# Antibody Fv design against 4-hydroxybenzoyl-CoA thioesterase

The target was a 4-hydroxybenzoyl-CoA thioesterase from Pseudomonadota. The site was a patch of strands and loops mixing hydrophobic side chains with arginines.

Target sequence: MENAGVETLRGVVHPWFCDSMGHMSVQHQMPLLDNAVYHLLGEFGPVTEVVGDRRLGWADVRHEIQYLHELVAGDLLVLRSGLVSVGRSSLRHRTAMVRRSDGRVCTIMEGVTVRFDLDARVSIPLTDEHRARAAGLMLPSLPQSQ

Starting Fv: VH: EVKLLESGPGLVQPSQTLSLTCTVSGFSGEFYTDSWVRQPPGKGLEWIAAIRVDGGKSYNSALKSRLSINRDTSKSQVFLKMNSLQTEDTAIYFCTRLDLPWAVWYWGPGTMVTVSS VL: DIQMTQSPPSLSASLGDKVTITCQASQDIKIFLAWYQQKPGKAPRQLIRYASSLALGTPSRFSGSGSGRDFSFSISNVASEDIASYYCLQWYNGYTFGAGTKLEIK

Modelled complex:
């Protein structure tokens, strides 16, 4: 079962996103990547919710980012995101920042995000509903687990 | 399920033009590149032409003067033409589609093209 | 065109060995490198994406590493079903296969 992930953001490289060399700076890429993760998590329901007297959400544990091609003012961006694996409390996910004009992947982020009790500040297990929703978000290159 | 299928003439004579068609089904991605790859008998893989989703084309520089790649998106088909065939153009010709965001290649089974008198 | 220098051209291993194949690019290709397995009469099968990420269904005994210009592909615990030819492919700018490595079991 192969899945192309979901579109999590569209954007534009505005001139004020660019550094003195005319390329989109890392500091302006991060907000787009973060927004994309929020939209991916939104596939699981409200990103923050209240259950009883507790606030539940998500916490980022790790990001690994590869900057592969330069982006310049006027470039149109499409971000696509999906899941690499699903743990007991965690989602390993990948987001591709794609230049729309030629489909080139310009930035890749892999991250680990955990289901989180915002008040107690601890990770908590994913629910069966989370796992059911995750199945439709799995990317084709799932790693084999030991 | 994504499927690619090449079709072509099988046997052609030297100096003629090769025409190949690749038909793609079951693919739903937005950003992709289609390519033709050949493999002469007992030899390695040789990339020969590509066409991107935006219609941009690239060709193996050693073969460029003889090649043309085109696409009909309404029929999900990719075409290769190769002029001035010679016997060394005998090979299995594969089509392949790259799903760009995820770096997933889908391959056809290939079609044998024999160039001989 | 970007050139890919793959070595060795052939390799003989015993069952259970670890083998390593290398590819060197003529210029920086970042992580835009894939590794393929091909058995006689079959289409190539992708094993590795983006230099080090396993493709769907690739056994964990396969691995890839590297970035920039120098890349390695390894098979740990070689099995009889690993008899095949292996190719690297760069796709940073254009597309270039390495010349291939034929793996045999002795």
């Amino acid at each position: 079962m192969e899945n192309a992930g979901v579109e999590t953001l569209r954007g534009v490289v505005h001139p004020w996103f660019c550094d003195s060399m005319g390329h989109m700076s890392v500091q302006h890429q991060m907000p787009l990547l973060d927004n994309a993760v929020y939209h991916l998590l939104g596939e699981f329901g409200p990103v923050t919710e209240v259950v009883g007297d507790r606030r539940l959400g998500w916490a980022d544990v790790r990001h690994e980012i590869q900057y592969l091609h330069e982006l310049v003012a006027g470039d149109l961006l499409v971000l696509r995101s999906g899941l690499v694996s699903v743990g007991r409390s965690s989602l390993r996910h990948r987001t591709a920042m794609v230049r729309r004009s030629d489909g080139r992947v310009c930035t890749i982020m892999e991250g680990v995000t955990v289901r989180f009790d915002l008040d107690a500040r601890v990770s908590i297990p994913l629910t069966d509903e989370h796992r059911a929703r995750a199945a439709g978000l799995m990317l084709p290159s799932l790693p084999q687990s030991q | 399920e994504v499927k690619l299928l090449e079709s072509g003439p099988g046997l052609v004579q030297p100096s003629q033009t090769l025409s190949l068609t690749c038909t793609v089904s079951g693919f739903s991605g937005e950003f992709y590149t289609d390519s033709w790859v050949r493999q002469p008998p007992g030899k390695g893989l040789e990339w020969i032409a590509a066409i991107r989703v935006d219609g941009g084309k690239s060709y193996n520089s050693a073969l460029k003067s003889r090649l043309s790649i085109n696409r009909d998106t309404s029929k999900s088909q990719v075409f290769l033409k190769m002029n001035s065939l010679q016997t060394e153009d005998t090979a299995i010709y594969f089509c392949t589609r790259l799903d760009l965001p995820w770096a997933v290649w889908y391959w056809g089974p290939g079609t044998m093209v024999t160039v001989s008198s | 065109d970007i050139q890919m220098t793959q070595s060795p051209p052939s390799l003989s291993a015993s069952l259970g060995d670890k083998v390593t194949i290398t590819c060197q690019a003529s210029q920086d290709i970042k992580i835009f490198l894939a590794w393929y397995q091909q058995k006689p009469g079959k289409a190539p099968r992708q094993l590795i994406r983006y230099a080090s990420s396993l493709a769907l269904g690739t056994p964990s005994r396969f691995s890839g590493s590297g970035s920039g210009r120098d890349f390695s592909f390894s098979i740990s615990n070689v099995a009889s079903e690993d008899i095949a030819s292996y190719y690297c492919l760069q796709w940073y700018n254009g597309y270039t296969f390495g010349a291939g490595t034929k793996l045999e079991i002795k």

Structures and outcomes here were all predicted by a model, and experiments might show different effects on binding. H: and L: mark the antibody's heavy and light chains, numbered sequentially rather than by an antibody scheme; unprefixed residues belong to the target. Each round was compared with the working design, the best so far.

## Round 1: H:Leu100 to Phe, L:Tyr92 to Gln

H:Leu100 in CDR-H3 rested on Gly103, while L:Tyr92 in CDR-L3 lay against His69 and hydrogen-bonded to Arg104 through its backbone. The pair was expected to reduce affinity greatly. No reliable pose emerged, so the cause was unclear, though phenylalanine may have crowded the Gly103 loop.

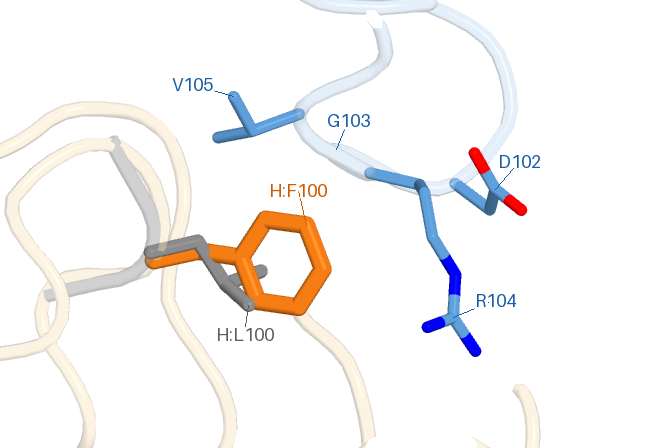
H:Leu100 to Phe, overlaid on the earlier pose near Gly103 and Arg104, with the old side chain gray, the new one orange and the target's residues blue. Dashes in these pictures mark polar contacts in a single prediction; the discussion ignores those that don't recur across predictions.

## Round 2: L:Tyr50 to Phe, L:Tyr92 to Asp

L:Tyr50 in CDR-L2 touched Ile108, and L:Tyr92 met His69 and Arg104. These replacements were expected to enhance affinity and entered the working design. L:Phe50 kept Ile108, and L:Ser53 gained a hydrogen bond to Arg94. L:Asp92 kept the backbone bond, adding a hydrogen bond to His69 and a salt bridge with Arg104, so complementary charge probably contributed.

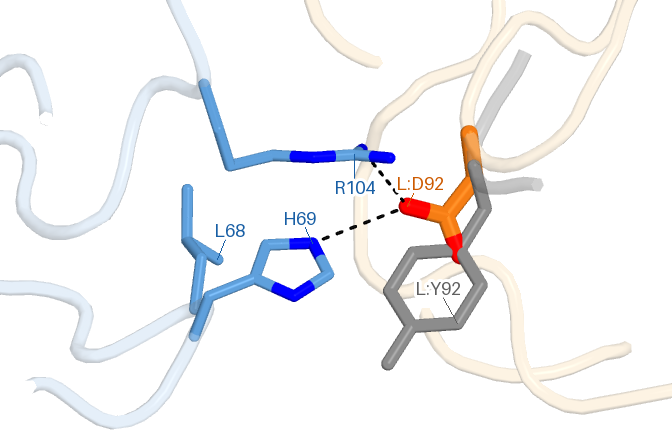
L:Tyr92 to Asp beside Leu68, His69 and Arg104.

## Round 3: H:Ser58 to Asn, L:Ala55 to Asp

H:Ser58 in CDR-H2 had no lasting contact, and L:Ala55 in CDR-L2 touched Leu142. A large enhancement of affinity was expected, and both replacements were kept. H:Asn58 stayed clear of the target, whereas L:Asp55 lay against Ser141 and Leu142 and hydrogen-bonded to the latter's backbone. Securing the target's C-terminal tail may have helped.

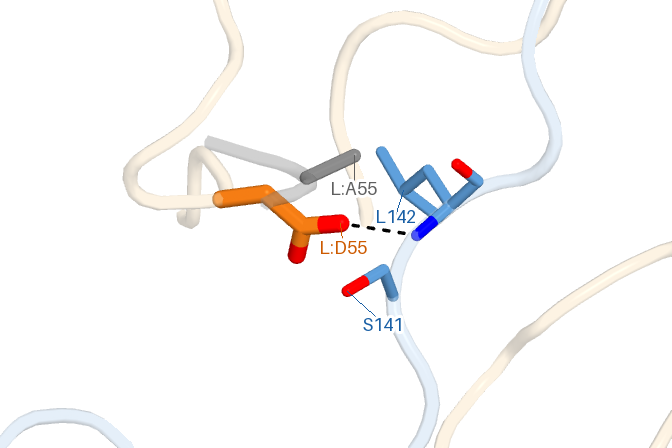
L:Ala55 to Asp beside Ser141 and Leu142.

## Round 4: H:Tyr106 to Glu, L:Ile31 to Leu

H:Tyr106 in CDR-H3 hydrogen-bonded to Glu2 and leaned on Pro143; L:Ile31 in CDR-L1 touched Gln66 and Leu68. Affinity was expected to be greatly reduced. H:Glu106 lost both partners, and L:Leu31 retained only Leu68. Removing the ring and placing an acid near Glu2 may both have been costly.

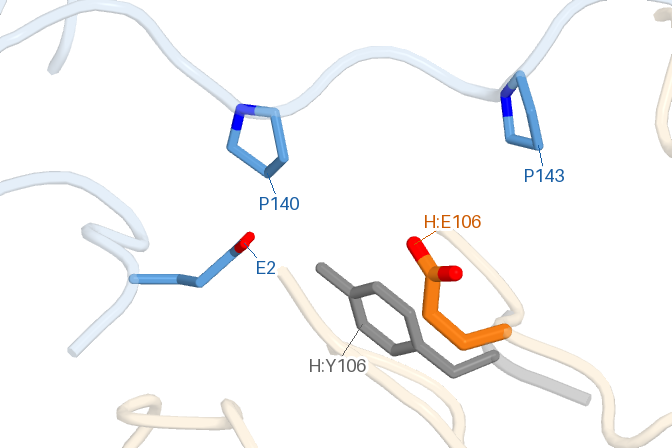
H:Tyr106 to Glu near Glu2, Pro140 and Pro143.

## Round 5: H:Asp54 to Arg, H:Tyr106 to Asp, L:Asp92 to Gly

H:Asp54 in CDR-H2 grazed Ser101 and Asp102, H:Tyr106 held Glu2 and Pro143, and L:Asp92 bonded to His69 and Arg104. The combination was expected to reduce affinity sharply. H:Arg54 bonded to the Ser101 backbone but approached the like charge of Arg100. H:Asp106 only brushed Pro143, and L:Gly92 retained just its backbone bond. Each could have contributed.

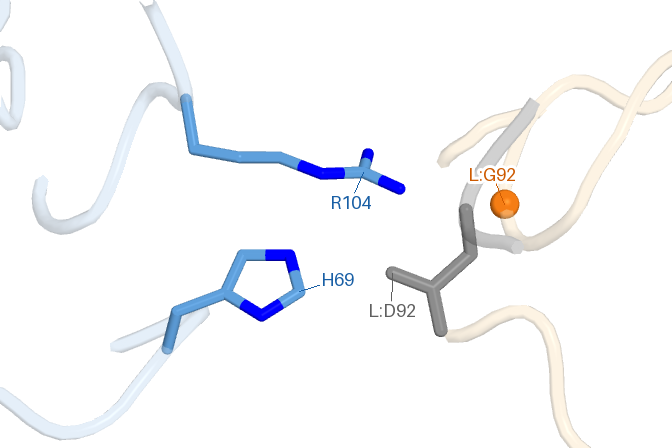
L:Asp92 to Gly beside His69 and Arg104.

## Round 6: H:Phe31 to Leu, H:Asp99 to Thr

H:Phe31 in CDR-H1 covered Val78, Val98, Arg100 and Gly103, while H:Asp99 in CDR-H3 skimmed Ala4 and Pro140. Expected affinity was about unchanged, and the pair was not kept. The pose shifted, and H:Leu31 hardly reached the target. New contacts with Glu2 from H:Thr99, H:Phe27 and H:Ser28 perhaps compensated.

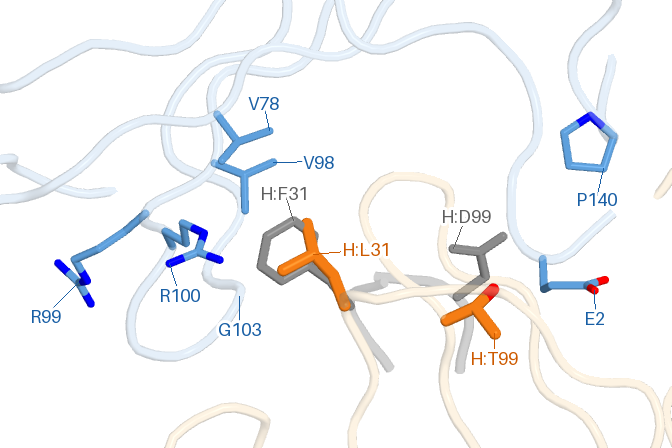
H:Phe31 to Leu and H:Asp99 to Thr, with Glu2, Val78, Val98 and Arg100.

## Round 7: L:Lys30 to Arg, L:Ser53 to Ile, L:Asp92 to Asn

L:Lys30 in CDR-L1 touched Leu68, L:Ser53 bonded to Arg94, and L:Asp92 engaged His69 and Arg104. A large reduction in affinity was expected. L:Arg30 found a salt bridge with Glu70, but L:Ile53 gave up the Arg94 bond. L:Asn92 still hydrogen-bonded to Arg104, without the salt bridge or the His69 bond. The polar losses apparently outweighed the gain.

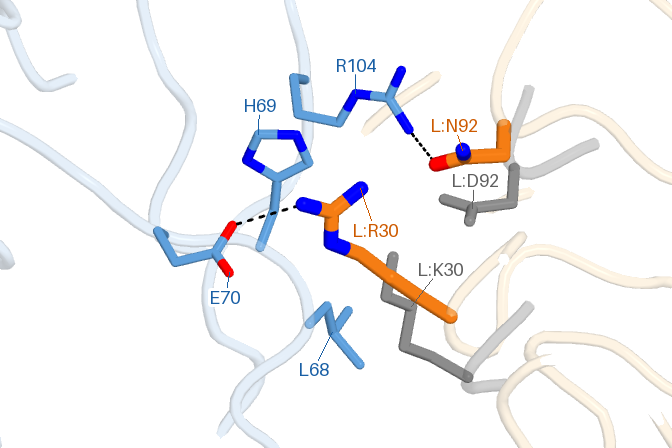
L:Lys30 to Arg and L:Asp92 to Asn, with Leu68, His69, Glu70 and Arg104.

## Round 8: H:Lys57 to Thr, H:Asp99 to Glu, L:Arg49 to Asn

H:Lys57 had no stable partner, and H:Asp99 skimmed Ala4 and Pro140. The framework residue L:Arg49 bonded to the Pro140 backbone and touched Leu142, but sat near the positive Arg94. Together the replacements were expected to enhance affinity, and all were carried forward.

In a shifted pose, the longer H:Glu99 reached Glu2 and bonded to the Asn3 backbone, while H:Thr57 and L:Asn49 made no lasting contact. H:Pro101 gained Arg80 and Ala96, H:Trp102 gained Thr95, and H:Tyr106 slipped off Pro143. Relieving repulsion at Arg94 may have let CDR-H3 settle against the strands.

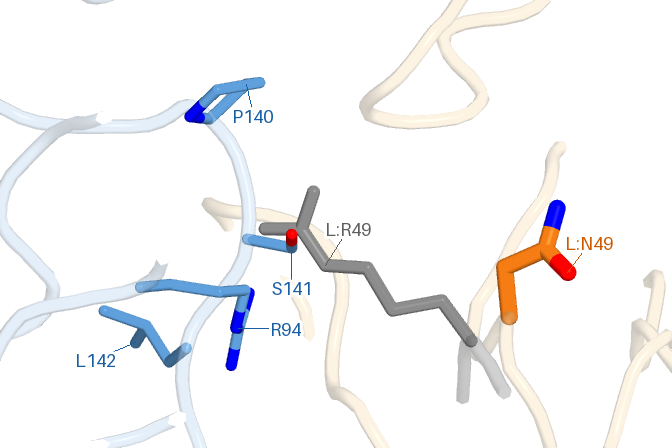
L:Arg49 to Asn near Arg94, Pro140 and Leu142.

## Round 9: L:Ser52 to Asn, L:Asp92 to Ser

L:Ser52 in CDR-L2 touched Gln144, and L:Asp92 bonded to His69 and Arg104. This pair was expected to reduce affinity. L:Asn52 formed a main-chain hydrogen bond with Gln144, but L:Ser92 kept only its backbone bond to Arg104. Losing the carboxylate was the likelier cause.

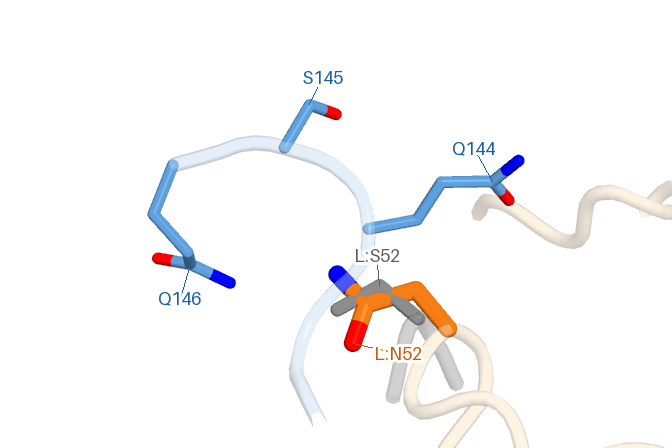
L:Ser52 to Asn beside Gln144, Ser145 and Gln146.

## Round 10: L:Ile31 to Thr, L:Leu54 to Ile, L:Leu56 to Tyr

L:Ile31 touched Gln66 and Leu68. In CDR-L2, L:Leu54 and L:Leu56 paired with the tail's backbone, their side chains covering Gln144 and Pro140 with Leu142, respectively. Reduced affinity was expected. L:Thr31 hydrogen-bonded to Gln66 but left Leu68, and L:Ile54 and L:Tyr56 kept only the backbone bonds. Poorer side-chain fit probably mattered, although L:Asp92 also lost its His69 bond.

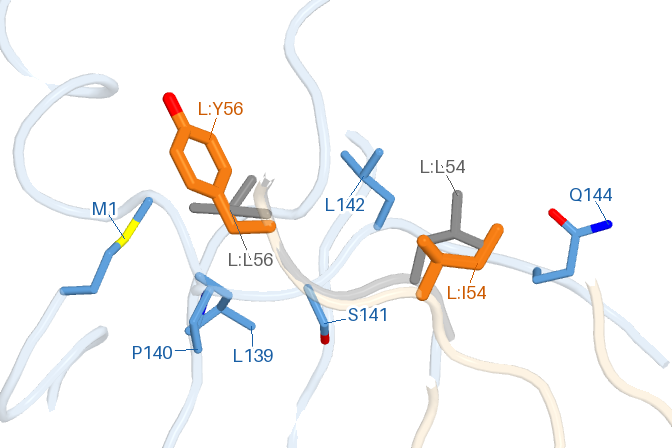
L:Leu54 to Ile and L:Leu56 to Tyr, with Pro140, Leu142 and Gln144.

## Round 11: H:Tyr106 to Ser, L:Asp55 to Ala

By now H:Tyr106 only brushed Met1 and Glu2, and L:Asp55 only brushed Pro140. The replacements were expected to leave affinity much the same and were set aside. H:Ser106 made no lasting contact, and L:Ala55 stayed marginal. Both positions had seemingly become less important since the pose shifted. Elsewhere, H:Glu30 gained a salt bridge with Arg100, while L:Leu56 left Leu142 and H:Leu100 left Gly103.

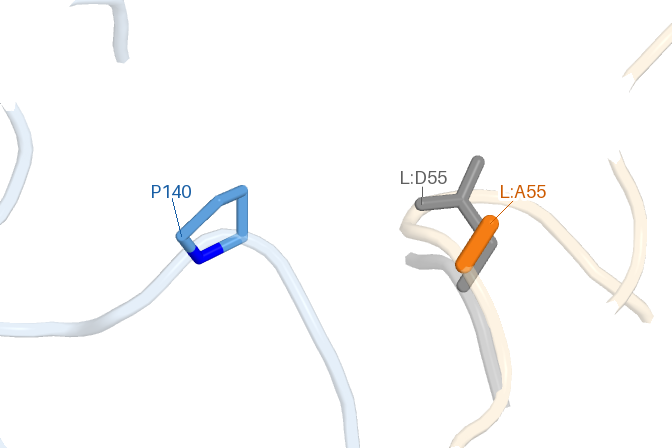
L:Asp55 to Ala beside Pro140.

## Round 12: H:Leu100 to Ser, L:Leu56 to Ile

H:Leu100 rested on Gly103, and L:Leu56 covered Pro140 and Leu142. The changes were expected to reduce affinity. H:Ser100 traded its packing for a bond to the Gly103 backbone, and L:Ile56 kept Pro140 but missed Leu142. Lost nonpolar contact was plausible but an incomplete explanation, since round 11 had tolerated similar losses.

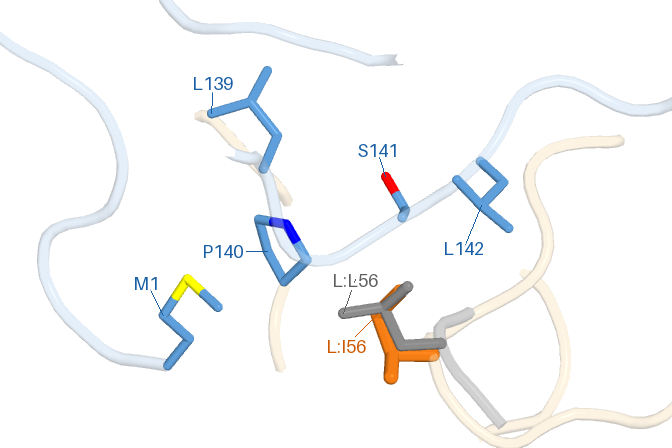
L:Leu56 to Ile near Pro140 and Leu142.

## Round 13: H:Val53 to Ala, H:Asp54 to Asn

H:Val53 in CDR-H2 touched Asp102, and H:Asp54 grazed Ser101 and Asp102. Little change in affinity was expected, so the working design stood. H:Ala53 lost its contact, while H:Asn54 bonded to the Ser101 backbone. This edge of the interface appeared tolerant, or the effects cancelled.

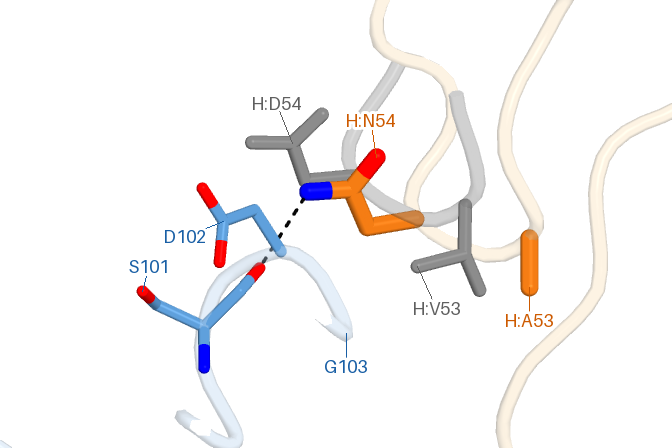
H:Val53 to Ala and H:Asp54 to Asn beside Ser101, Asp102 and Gly103.

## Round 14: H:Glu30 to Asp, H:Glu99 to Asp, L:Asp92 to Tyr

H:Glu30 in CDR-H1 formed a salt bridge with Arg10 despite the nearby Glu7. H:Glu99 held Glu2 and Asn3, and L:Asp92 held His69 and Arg104. The set was expected to reduce affinity greatly. Both shortened acids lost their partners, suggesting that reach mattered as well as charge, and L:Tyr92 could form no salt bridge. The pose shifted, and CDR-H3 lost Thr95 from H:Trp102 and Ala96 from H:Pro101.

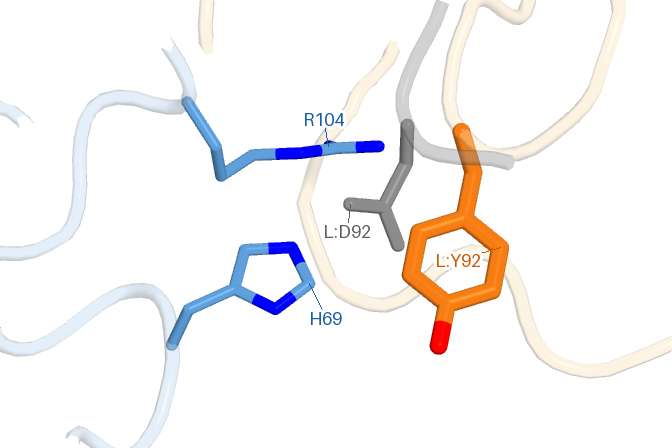
L:Asp92 to Tyr beside His69 and Arg104.

## Round 15: H:Asp54 to Asn, L:Phe50 to Trp

H:Asp54 lay at the fringe of Ser101 and Asp102, and L:Phe50 sat on Ile108. A reduction in affinity was expected. H:Asn54 touched Asp102, and L:Trp50 reached Val105 as well as Ile108, so their contacts did not explain the result. Because H:Asn54 had been tolerated in round 13, the bulkier ring was the likelier cause.

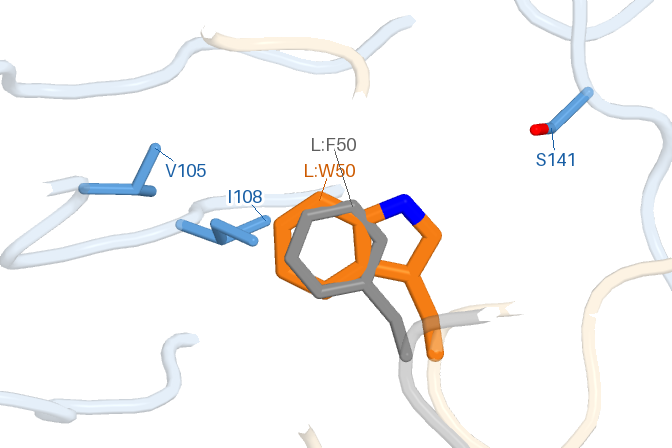
L:Phe50 to Trp near Val105, Ile108 and Ser141.

## Round 16: H:Trp102 to Ser, L:Ser52 to Leu

H:Trp102 in CDR-H3 bonded to the Ala4 backbone and nestled among Arg80, Ser81, Arg94, Thr95, Ala96, Leu139 and Pro140. L:Ser52 touched Gln144. Affinity was expected to be sharply reduced, and no dependable pose was found. Serine could hardly fill the indole's space, so the variant had probably lost its main anchor.

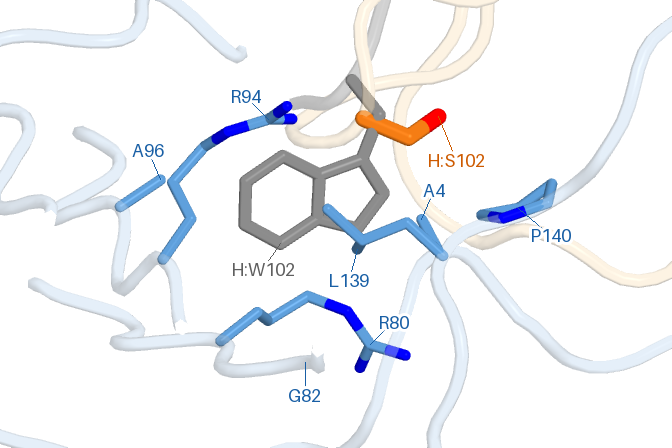
H:Trp102 to Ser among Ala4, Arg80, Arg94, Ala96 and Leu139.

## Round 17: L:Phe32 to Gln, L:Leu56 to Gln

L:Phe32 in CDR-L1 lay against Leu68 and His69, and L:Leu56 covered Pro140 and Leu142. The glutamines were expected to reduce affinity. L:Gln32 kept Leu68 and hydrogen-bonded to His69, L:Gln56 retained only its backbone bond, and L:Asp92 lost its salt bridge. The new hydrogen bond seemed a poor exchange for these losses.

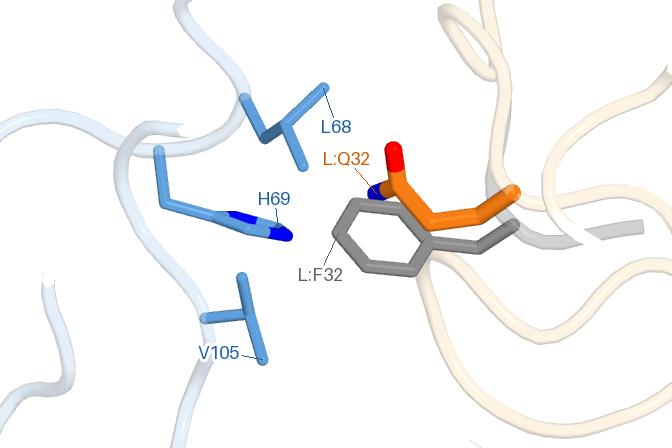
L:Phe32 to Gln near Leu68, His69 and Val105.

## The resulting design

The best design came from round 8 and also carried the replacements from rounds 2 and 3. Its interface was predicted with confidence, and its expected affinity was greatly enhanced over the start.

Final Fv: VH: EVKLLESGPGLVQPSQTLSLTCTVSGFSGEFYTDSWVRQPPGKGLEWIAAIRVDGGTNYNSALKSRLSINRDTSKSQVFLKMNSLQTEDTAIYFCTRLELPWAVWYWGPGTMVTVSS VL: DIQMTQSPPSLSASLGDKVTITCQASQDIKIFLAWYQQKPGKAPRQLINFASSLDLGTPSRFSGSGSGRDFSFSISNVASEDIASYYCLQWDNGYTFGAGTKLEIK

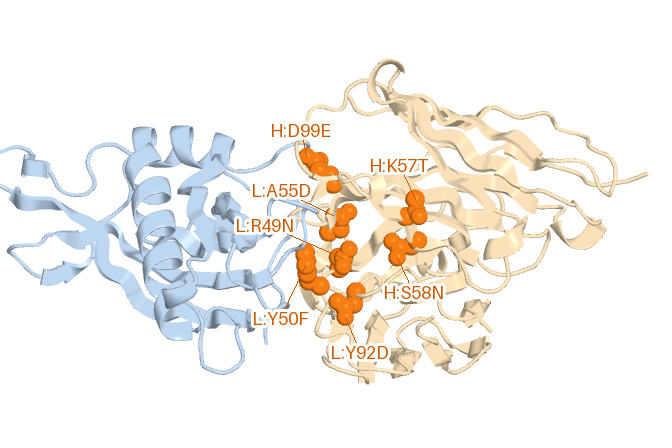
The final complex, with the target pale blue, the antibody pale orange and side chains differing from the start as orange spheres.

## What the predictions favored

Replacements always came in groups, so individual preferences remained inferences. The predictions favored a large aromatic anchor, H:Trp102, between the strands and tail, with H:Pro101 and H:Leu100 alongside. They also favored acids that could reach their partners: L:Asp92 at His69 and Arg104, H:Glu30 at Arg10, and H:Glu99 at the N-terminus. Every variant that gave up L:Asp92 fared worse.

Nonpolar side chains suited the rest: L:Ile31 and L:Phe32 on Leu68, L:Phe50 on Ile108, and L:Leu54 and L:Leu56 along the tail. H:Phe31 covered Val78 and Val98, though its loss could apparently be offset.

The changes to avoid were shrinking the anchor, shortening the glutamates, enlarging L:Phe50 or H:Leu100, putting an acid at position H:106, and placing positive charge near Arg94 or Arg100. Trading nonpolar packing for a hydrogen bond alone generally did not pay.